# Mutational analysis of a minibinder against EngB

The target was the probable GTP-binding protein EngB from Staphylococcus saprophyticus subsp. saprophyticus: MKVNPNEIELLISAVKPEQYPETGLSEVGLSGRSNVGKSTFINSMIGRKNMARTSQQPGKTQTLNFYNIDNQLVFVDVPGYGYAKVSKKQREAFGKMIEKYISQREELKLVIQLVDLRHNPTEDDILMYNYLKYYEIPTFVVATKEDKIAKGKVQKHLANIQQKLEMEPEDEIISYSSVKNNKQQQIWNVIEKYL

The starting design was a helical minibinder of 80 residues: LRRRRRRAPFFRRLRRRYARAGLSHKFDERFDQVMDVREDLDRALADPSLSEEEKEEALNKAFAKVKGIRKAMREEADAH

Computed backbone of the complex, before any changes:
């Protein structure tokens, strides 16, 4: 898939289902811990340098950010779940907002769950993966920061992530470097299967 | 029901696999087990006598139960 970086627009920042946009397009959710590099991933995939507004502002009200991607699909930037575990009140609010989106939104066709290739999945990563499977959401795991791992060790790290998540065989995993943008087309090829 | 059909590629694929193996009744039994877990969680989350910690524990238990059922269903389908 090729996207025109000039045809990318933030549609809305939503906290409630009443605010979700009516585009007629398929939606792909983007999830991960707050420090996993989600905004860098988004920007590398769409060819823009500065798209994510809320990923750099900890402590701000967390929202679902709906981006129209060249009138081909909508990326939905889901708030970082590791950040939500800092405060009981914030965790409760994030859980309700995310649960409503995941459980009710028919346009949601896939969630890309970002994990850090350098480390084993955290408890929060495992919980999110299980959460997505519970709600029957197709899941694509992208292990970020591949440029930080020696080339010969990448497959060992991927295998550890698959094992720790207990990934179902239907779900794919790809390692990726947003800095190098080294597998953009492979990631688009996976995404396109769900549109 | 329509919402679940659009969001349930795992169960849709498995239903076909079970049917090809002549095991549609077993699929229905497993799927009913999943729906029972979901109903139990919904009841717990709506219970005003449960604390937020108790509701979170109920959520985690439901996730683990469904994960186990999904694994069992895949193994049954793979055996045929």
């Amino acid at each position: 898939m090729k996207v025109n970086p000039n045809e990318i627009e933030l549609l809305i920042s939503a906290v409630k289902p009443e605010q979700y946009p009516e585009t007629g397009l398929s939606e792909v959710g983007l999830s991960g811990r707050s420090n996993v590099g989600k905004s860098t991933f988004i920007n590398s995939m769409i060819g823009r340098k500065n798209m994510a507004r809320t990923s750099q502002q900890p402590g701000k009200t967390q929202t679902l950010n709906f981006y129209n991607i060249d009138n081909q699909l909508v990326f939905v930037d889901v708030p970082g779940y590791g950040y939500a575990k800092v405060s009981k009140k914030q965790r409760e609010a994030f859980g309700k907002m995310i649960e409503k989106y995941i459980s009710q939104r028919e346009e949601l066709k896939l969630v890309i769950q970002l994990v850090d290739l350098r480390h084993n999945p955290t408890e929060d990563d495992i919980l999110m993966y299980n959460y997505l499977k519970y709600y029957e959401i197709p899941t694509f795991v992208v292990a970020t920061k591949e440029d930080k791992i020696a080339k010969g060790k990448v497959q060992k790290h991927l295998a550890n992530i698959q094992q720790k998540l207990e990934m179902e065989p239907e779900d794919e995993i790809i390692s990726y470097s947003s800095v190098k943008n080294n597998k953009q087309q492979q990631i688009w090829n996976v995404i396109e299967k769900y549109l | 029901l329509r919402r679940r059909r659009r969001r349930a590629p795992f169960f849709r694929r498995l239903r076909r696999r079970y049917a090809r193996a002549g095991l549609s009744h077993k699929f229905d039994e497993r799927f009913d087990q999943v729906m029972d877990v979901r109903e139990d969680l919904d009841r717990a989350l709506a219970d005003p006598s449960l604390s937020e910690e108790e509701k979170e524990e109920a959520l985690n238990k439901a996730f683990a139960k469904v994960k186990g059922i999904r694994k069992a269903m895949r193994e049954e389908a793979d055996a045929h």

The site combined a helical surface of the target, bearing L127, N130, Y131 and Y134, with loops rich in glutamate. Binder F63, on helix 4, lay against all four of these helical residues, while binder R38, L41 and V66 gathered around target Y134. Binder R38, K67, R70 and R74 formed salt bridges to the loops.

Nothing was measured in a laboratory: all structures and outcomes were computed predictions. Each trial was compared with the best design so far, called the reference.

## Trial 1: A8E+F11R

Per the model, A8E+F11R probably left recognition of the target intact. On binder helix 2, R11 replaced a phenylalanine contact with a salt bridge to target E136, but E8, in the preceding loop, brought a negative charge near the same glutamate. The effects may have cancelled, and the starting design remained the reference.

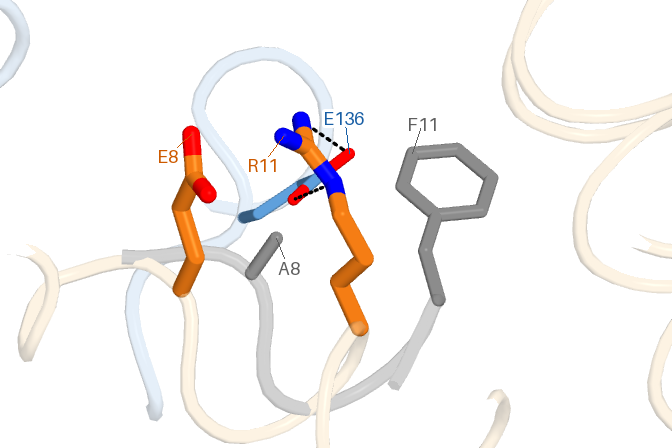
F11R and A8E beside target E136, with old side chains in gray, new ones in orange and target residues in blue. These views use one predicted model apiece and draw its polar contacts as dashes; only those that persist from model to model count as bonds in the text.

## Trial 2: V37L+R38M+E56W

V37L+R38M+E56W seemed neutral for predicted binding and was set aside. On helix 3, L37 lost a marginal contact with target Y134. Binder M38 still touched that tyrosine but gave up arginine's hydrogen bond to its backbone and the salt bridge to target E136. In the shifted pose, W56 on helix 4 reached target L127, perhaps compensating.

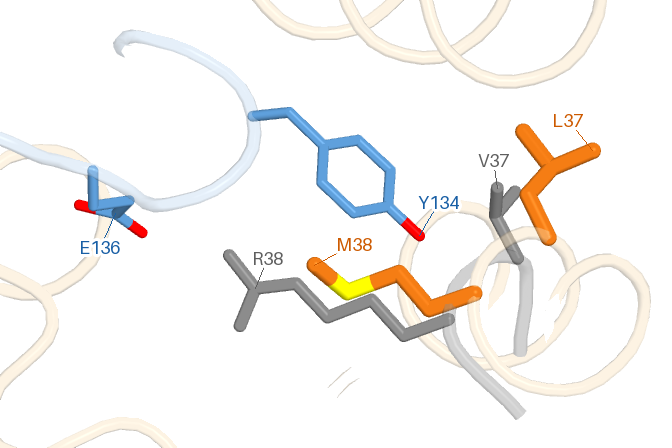
R38M and V37L with target Y134 and E136.

## Trial 3: R7F+R74K

Modelled binding after R7F+R74K moved neither up nor down, so the reference stood. F7, on helix 1, found no lasting partner. On helix 4, the shorter K74 retained the salt bridge to target E170 but not that to E168. The binder also shifted, pairing its R4 with target E106, which may have offset the loss.

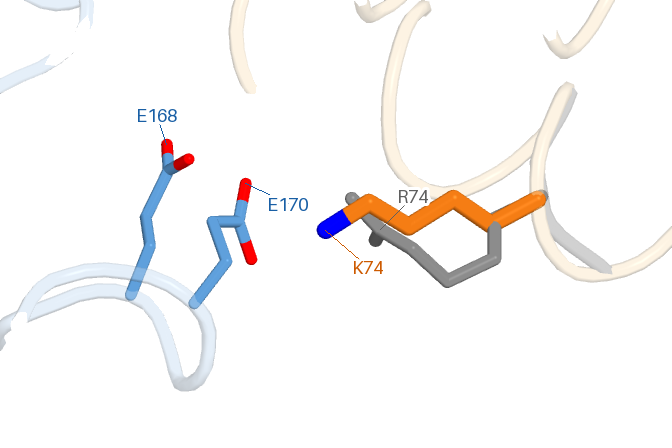
R74K with target E168 and E170, the old binder superimposed on the new pose.

## Trial 4: P9A+V66L

With P9A+V66L, predicted binding was essentially untouched, and neither mutation was kept. A9, on helix 2, lost proline's faint contact with target E136. On helix 4, L66 rested against target Y134 as valine had, suggesting that a slightly larger aliphatic group could fit, although the pose changed.

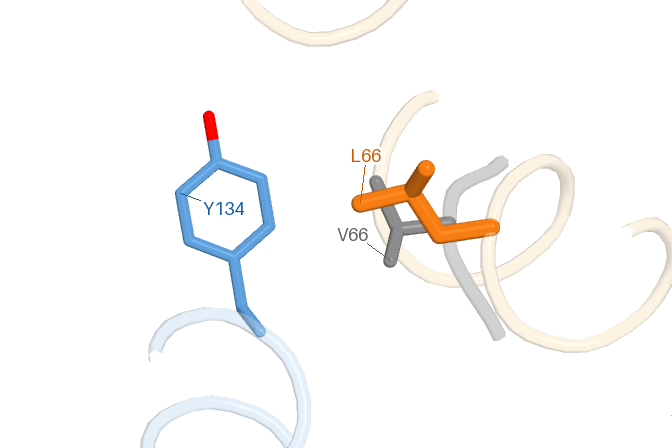
V66L with target Y134.

## Trial 5: R3Q+R70K

According to the model, R3Q+R70K probably preserved recognition without improving it. Q3, on helix 1, hydrogen-bonded to the backbone of target Q104. On helix 4, K70 kept the salt bridge to target E168, added one to E136 and bonded to the K133 backbone. Lysine thus appeared an adequate substitute, but binder K67 and R74 each lost a contact, and the reference was unchanged.

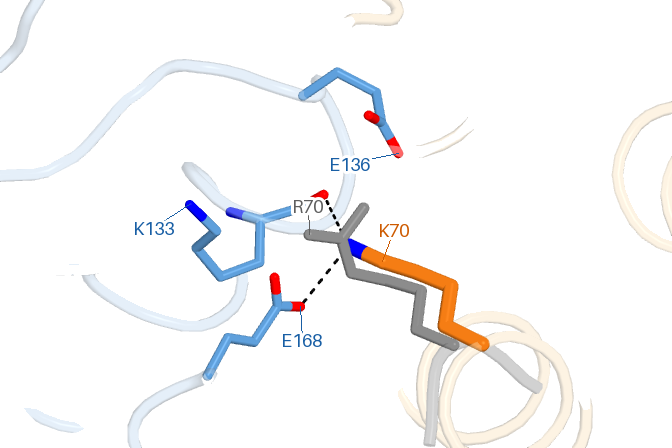
R70K with target K133, E136 and E168.

## Trial 6: K67H+R74H

K67H+R74H seemed to hurt predicted binding and was rejected. Both helix 4 histidines touched the target in a shifted pose, H67 at Y129, N130 and E166, and H74 at P169. However, their predecessors' salt bridges to target E166, E168 and E170 disappeared. Histidine is mostly uncharged at neutral pH, so it probably suited this acidic loop poorly.

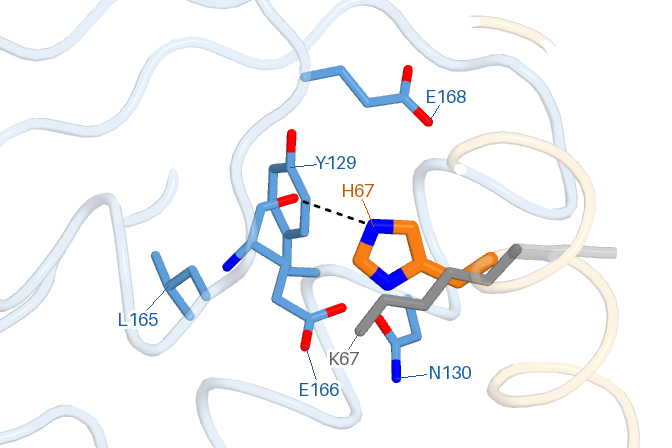
K67H with target Y129, N130, L165, E166 and E168.

## Trial 7: E56Y+K67W

Computed binding after E56Y+K67W moved downward, and the reference was retained. On helix 4, Y56 reached target E92, while W67 spread across target Y129, N130, K133, E166 and E168. This broader contact came without lysine's salt bridge to E166, and binder F63 parted from target L127. Added surface apparently failed to repay those losses, though neither mutation was tested alone.

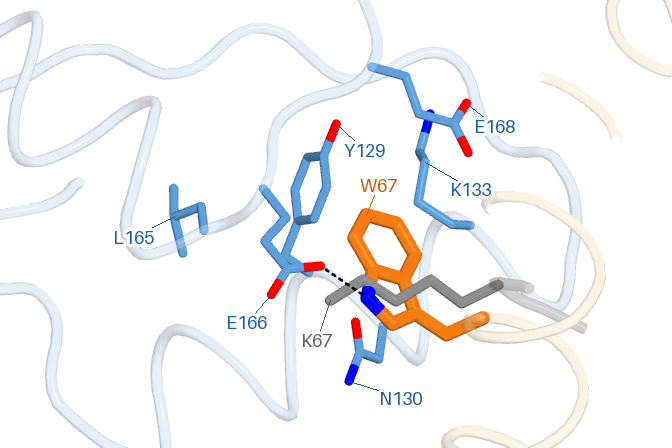
K67W with target Y129, N130, K133, L165, E166 and E168.

## Trial 8: R6D+F63Y

R6D+F63Y was expected to compromise binding and was not kept. D6, on helix 1, lost a glancing contact with target K109. As the pose shifted, binder Y63 held target Y131 and Y134 but lost L127 and N130. Its hydroxyl may have been hard to accommodate, or the charge reversal at position 6 may have been unfavorable near an acidic surface.

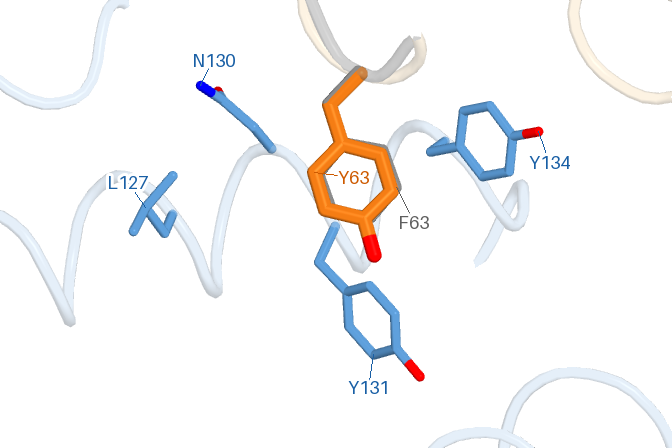
F63Y with target L127, N130, Y131 and Y134.

## Trial 9: R38Y+P48E+L59K

Per the model, R38Y+P48E+L59K probably left recognition as it was, and the reference stood. Binder Y38 preserved the packing and backbone hydrogen bond with target Y134 but could not form a salt bridge to E136. K59, on helix 4, paired with target E99, while E48, in a binder loop, stayed clear. In the altered pose, binder K67 lost its bridge to target E166, so gains and losses may have balanced.

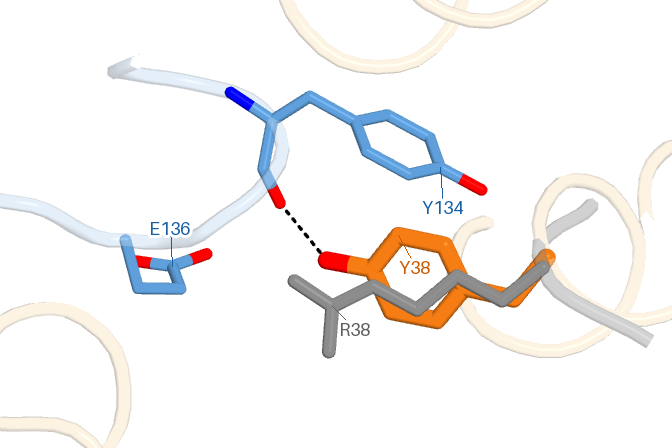
R38Y with target Y134 and E136.

## Trial 10: F63V+V66M+R70Q

F63V+V66M+R70Q seemed to hurt predicted binding severely and was discarded. The binder could not be placed reliably, so no new contacts could be read. Helix 4 had lost both the ring that lay against the target helix and a charge that paired with target E168. Either loss was a plausible cause, and V66M could also have contributed.

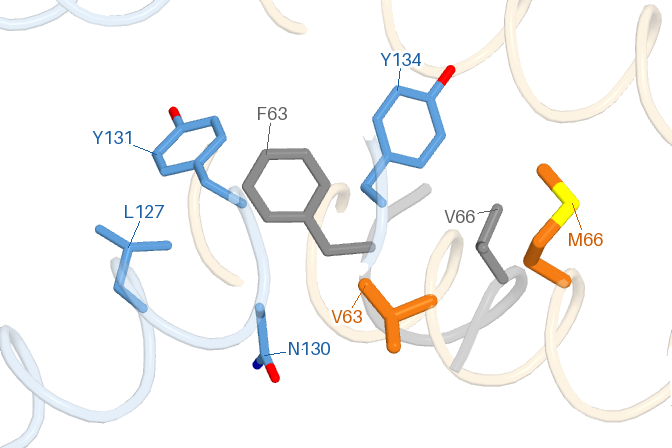
F63V and V66M with target L127, N130, Y131 and Y134.

## Trial 11: R7V+V66W

Relative to the reference, modelled binding after R7V+V66W fell, and the pair was dropped. V7, on helix 1, made no persistent contact. Binder W66 touched target Y134 and E136 and hydrogen-bonded to the K133 backbone, but the pose moved and binder R74 no longer lay against target E168. Tryptophan may have been too bulky where valine and leucine had fitted.

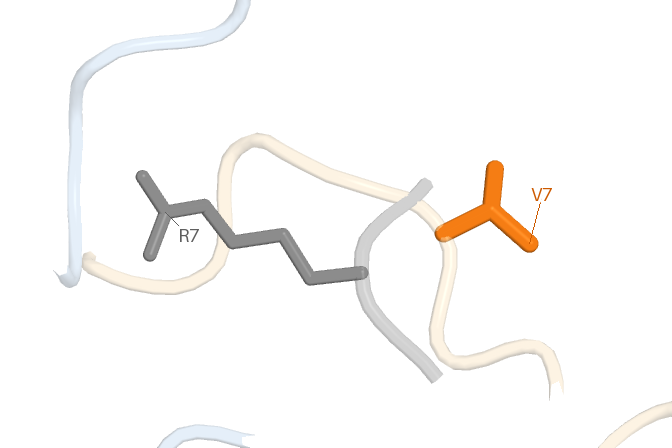
R7V, with the old binder superimposed on the new pose and no target residue near enough to draw.

## Trial 12: A8G+R38H+L59K

A8G+R38H+L59K was predicted to improve binding slightly. The backbone of binder G8 hydrogen-bonded to target E136, perhaps helped by glycine's flexibility. Binder H38 gave up the salt bridge to E136 but both touched and hydrogen-bonded to target Y134, which binder A62 also reached in the shifted pose. Binder K59 again paired with target E99, as it had without net benefit in trial 9. No single mutation could be credited, and all three entered the new reference.

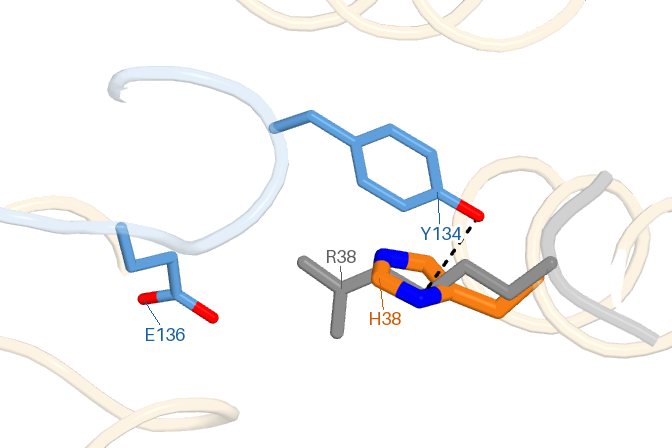
R38H with target Y134 and E136.

## Trial 13: R5I+A46E

Per the model, R5I+A46E probably enhanced recognition greatly. On helix 1, R5 had touched target E106 and bonded to the R105 backbone, whereas I5 lay against target Y135 and E136. Nearby, binder R4 gained a hydrogen bond to the backbone of target S103, although binder G8 lost its bond to target E136.

Position 46, on helix 3, made no stable target contact before or after. Nonpolar packing of isoleucine against the target tyrosine was therefore the likelier explanation, though an indirect effect of A46E could not be excluded. Both mutations were carried forward.

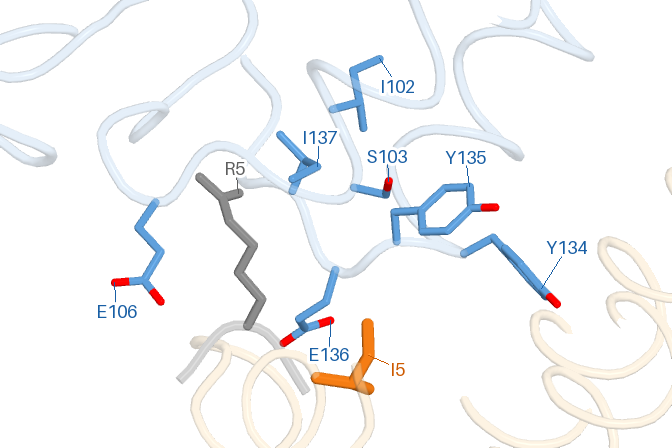
R5I with target I102, S103, E106, Y134, Y135, E136 and I137.

## Trial 14: R4L+L45R

R4L+L45R seemed to help predicted binding slightly. On helix 1, L4 exchanged arginine's hydrogen bonds to the backbone of target S103 and Y135 for packing against Q104 and E106. On helix 3, R45 formed a salt bridge to target E99, where leucine had lacked a partner, and binder K59 now engaged target Y131. The new contacts may have narrowly outweighed those lost, and this variant became the reference.

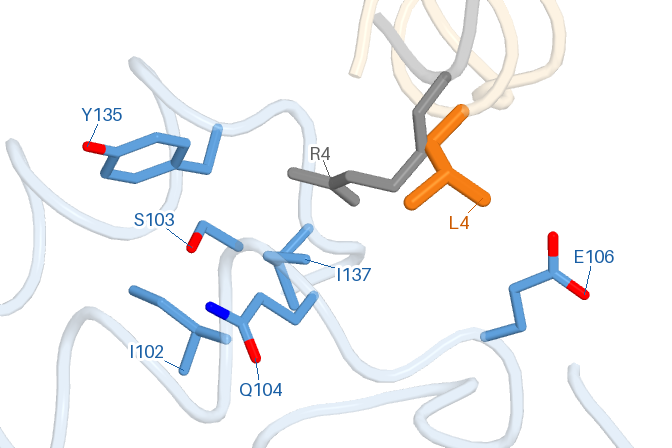
R4L with target I102, S103, Q104, E106, Y135 and I137.

## Trial 15: L1F+F63L

Computed binding after L1F+F63L neither rose nor fell appreciably, so the reference stayed. At the binder's N terminus, F1 touched target Y135 as leucine had. Binder L63 lost target L127 but retained N130, Y131 and Y134. In this background, a sizeable nonpolar side chain appeared sufficient at position 63, even without a ring.

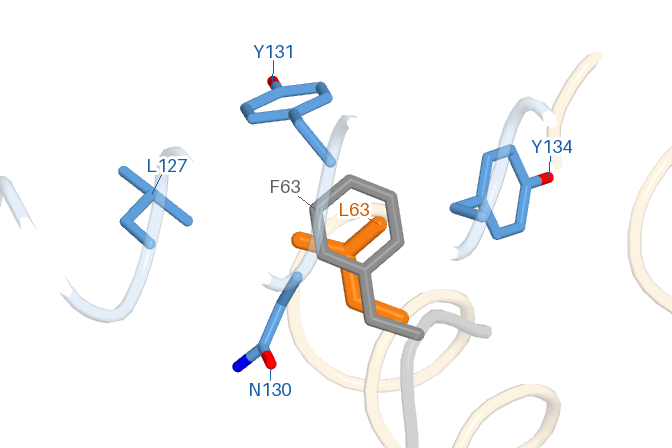
F63L with target L127, N130, Y131 and Y134.

## Trial 16: H38M+R70Y

H38M+R70Y was expected to compromise binding severely and was rejected. No dependable arrangement of the complex emerged. In the reference, binder H38 had hydrogen-bonded to target Y134, and binder R70 had bridged target E136 and E168. Methionine at position 38 had been tolerated in trial 2, which pointed toward the lost charge or added ring at position 70, although the backgrounds differed.

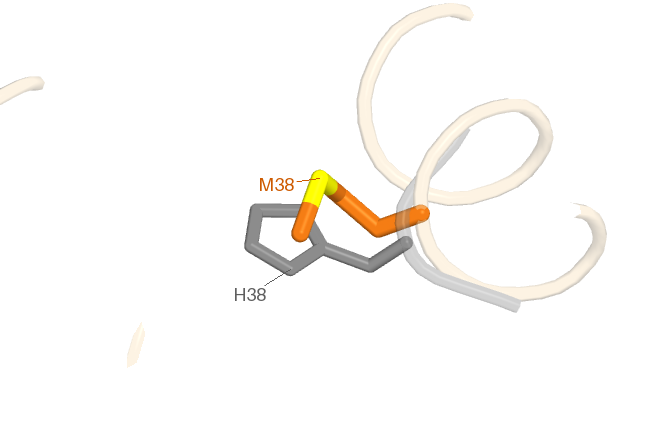
H38M, with the old binder superimposed on the new pose and no target residue within drawing range.

## The final design and its lessons

The best design was that of trial 14, carrying R4L+R5I+A8G+R38H+L45R+A46E+L59K, and its predicted binding ranked far above that of the start.

Its sequence was: LRRLIRRGPFFRRLRRRYARAGLSHKFDERFDQVMDVHEDLDRAREDPSLSEEEKEEAKNKAFAKVKGIRKAMREEADAH

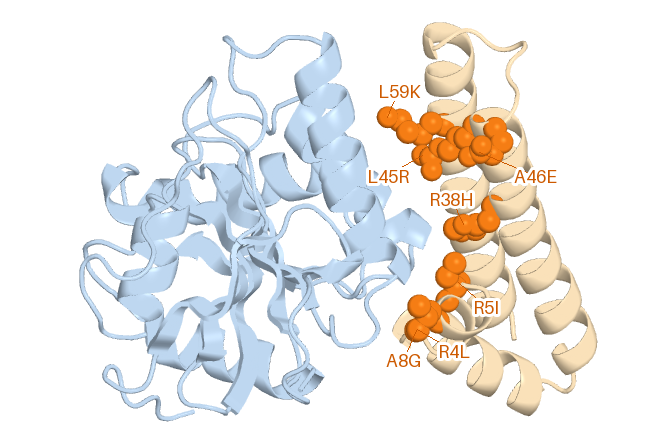
The whole final complex, with the target in pale blue, the binder in pale orange and side chains that differ from the start as orange spheres.

The predictions favored a binder that surrounded target Y134, here through positions 38, 41, 62, 63 and 66. Position 63 suited phenylalanine or leucine, and position 66 valine or leucine. Position 38 was more permissive, with histidine offering both packing and hydrogen bonds. The largest predicted gain came with nonpolar isoleucine at position 5, near target Y135 and E136.

Around this core, the predictions favored positive side chains facing the target's glutamates: binder 67 toward E166, 70 toward E136 and E168, 74 toward E168 and E170, and 45 toward E99. Lysine was tolerated in place of arginine at 70 and 74.

Although mutations were always tested in combination, the predictions argued against tyrosine or valine at 63 and tryptophan at 66. Most consistently, they argued against removing the positive charge at 67, 70 or 74, since every variant that did so ranked lower.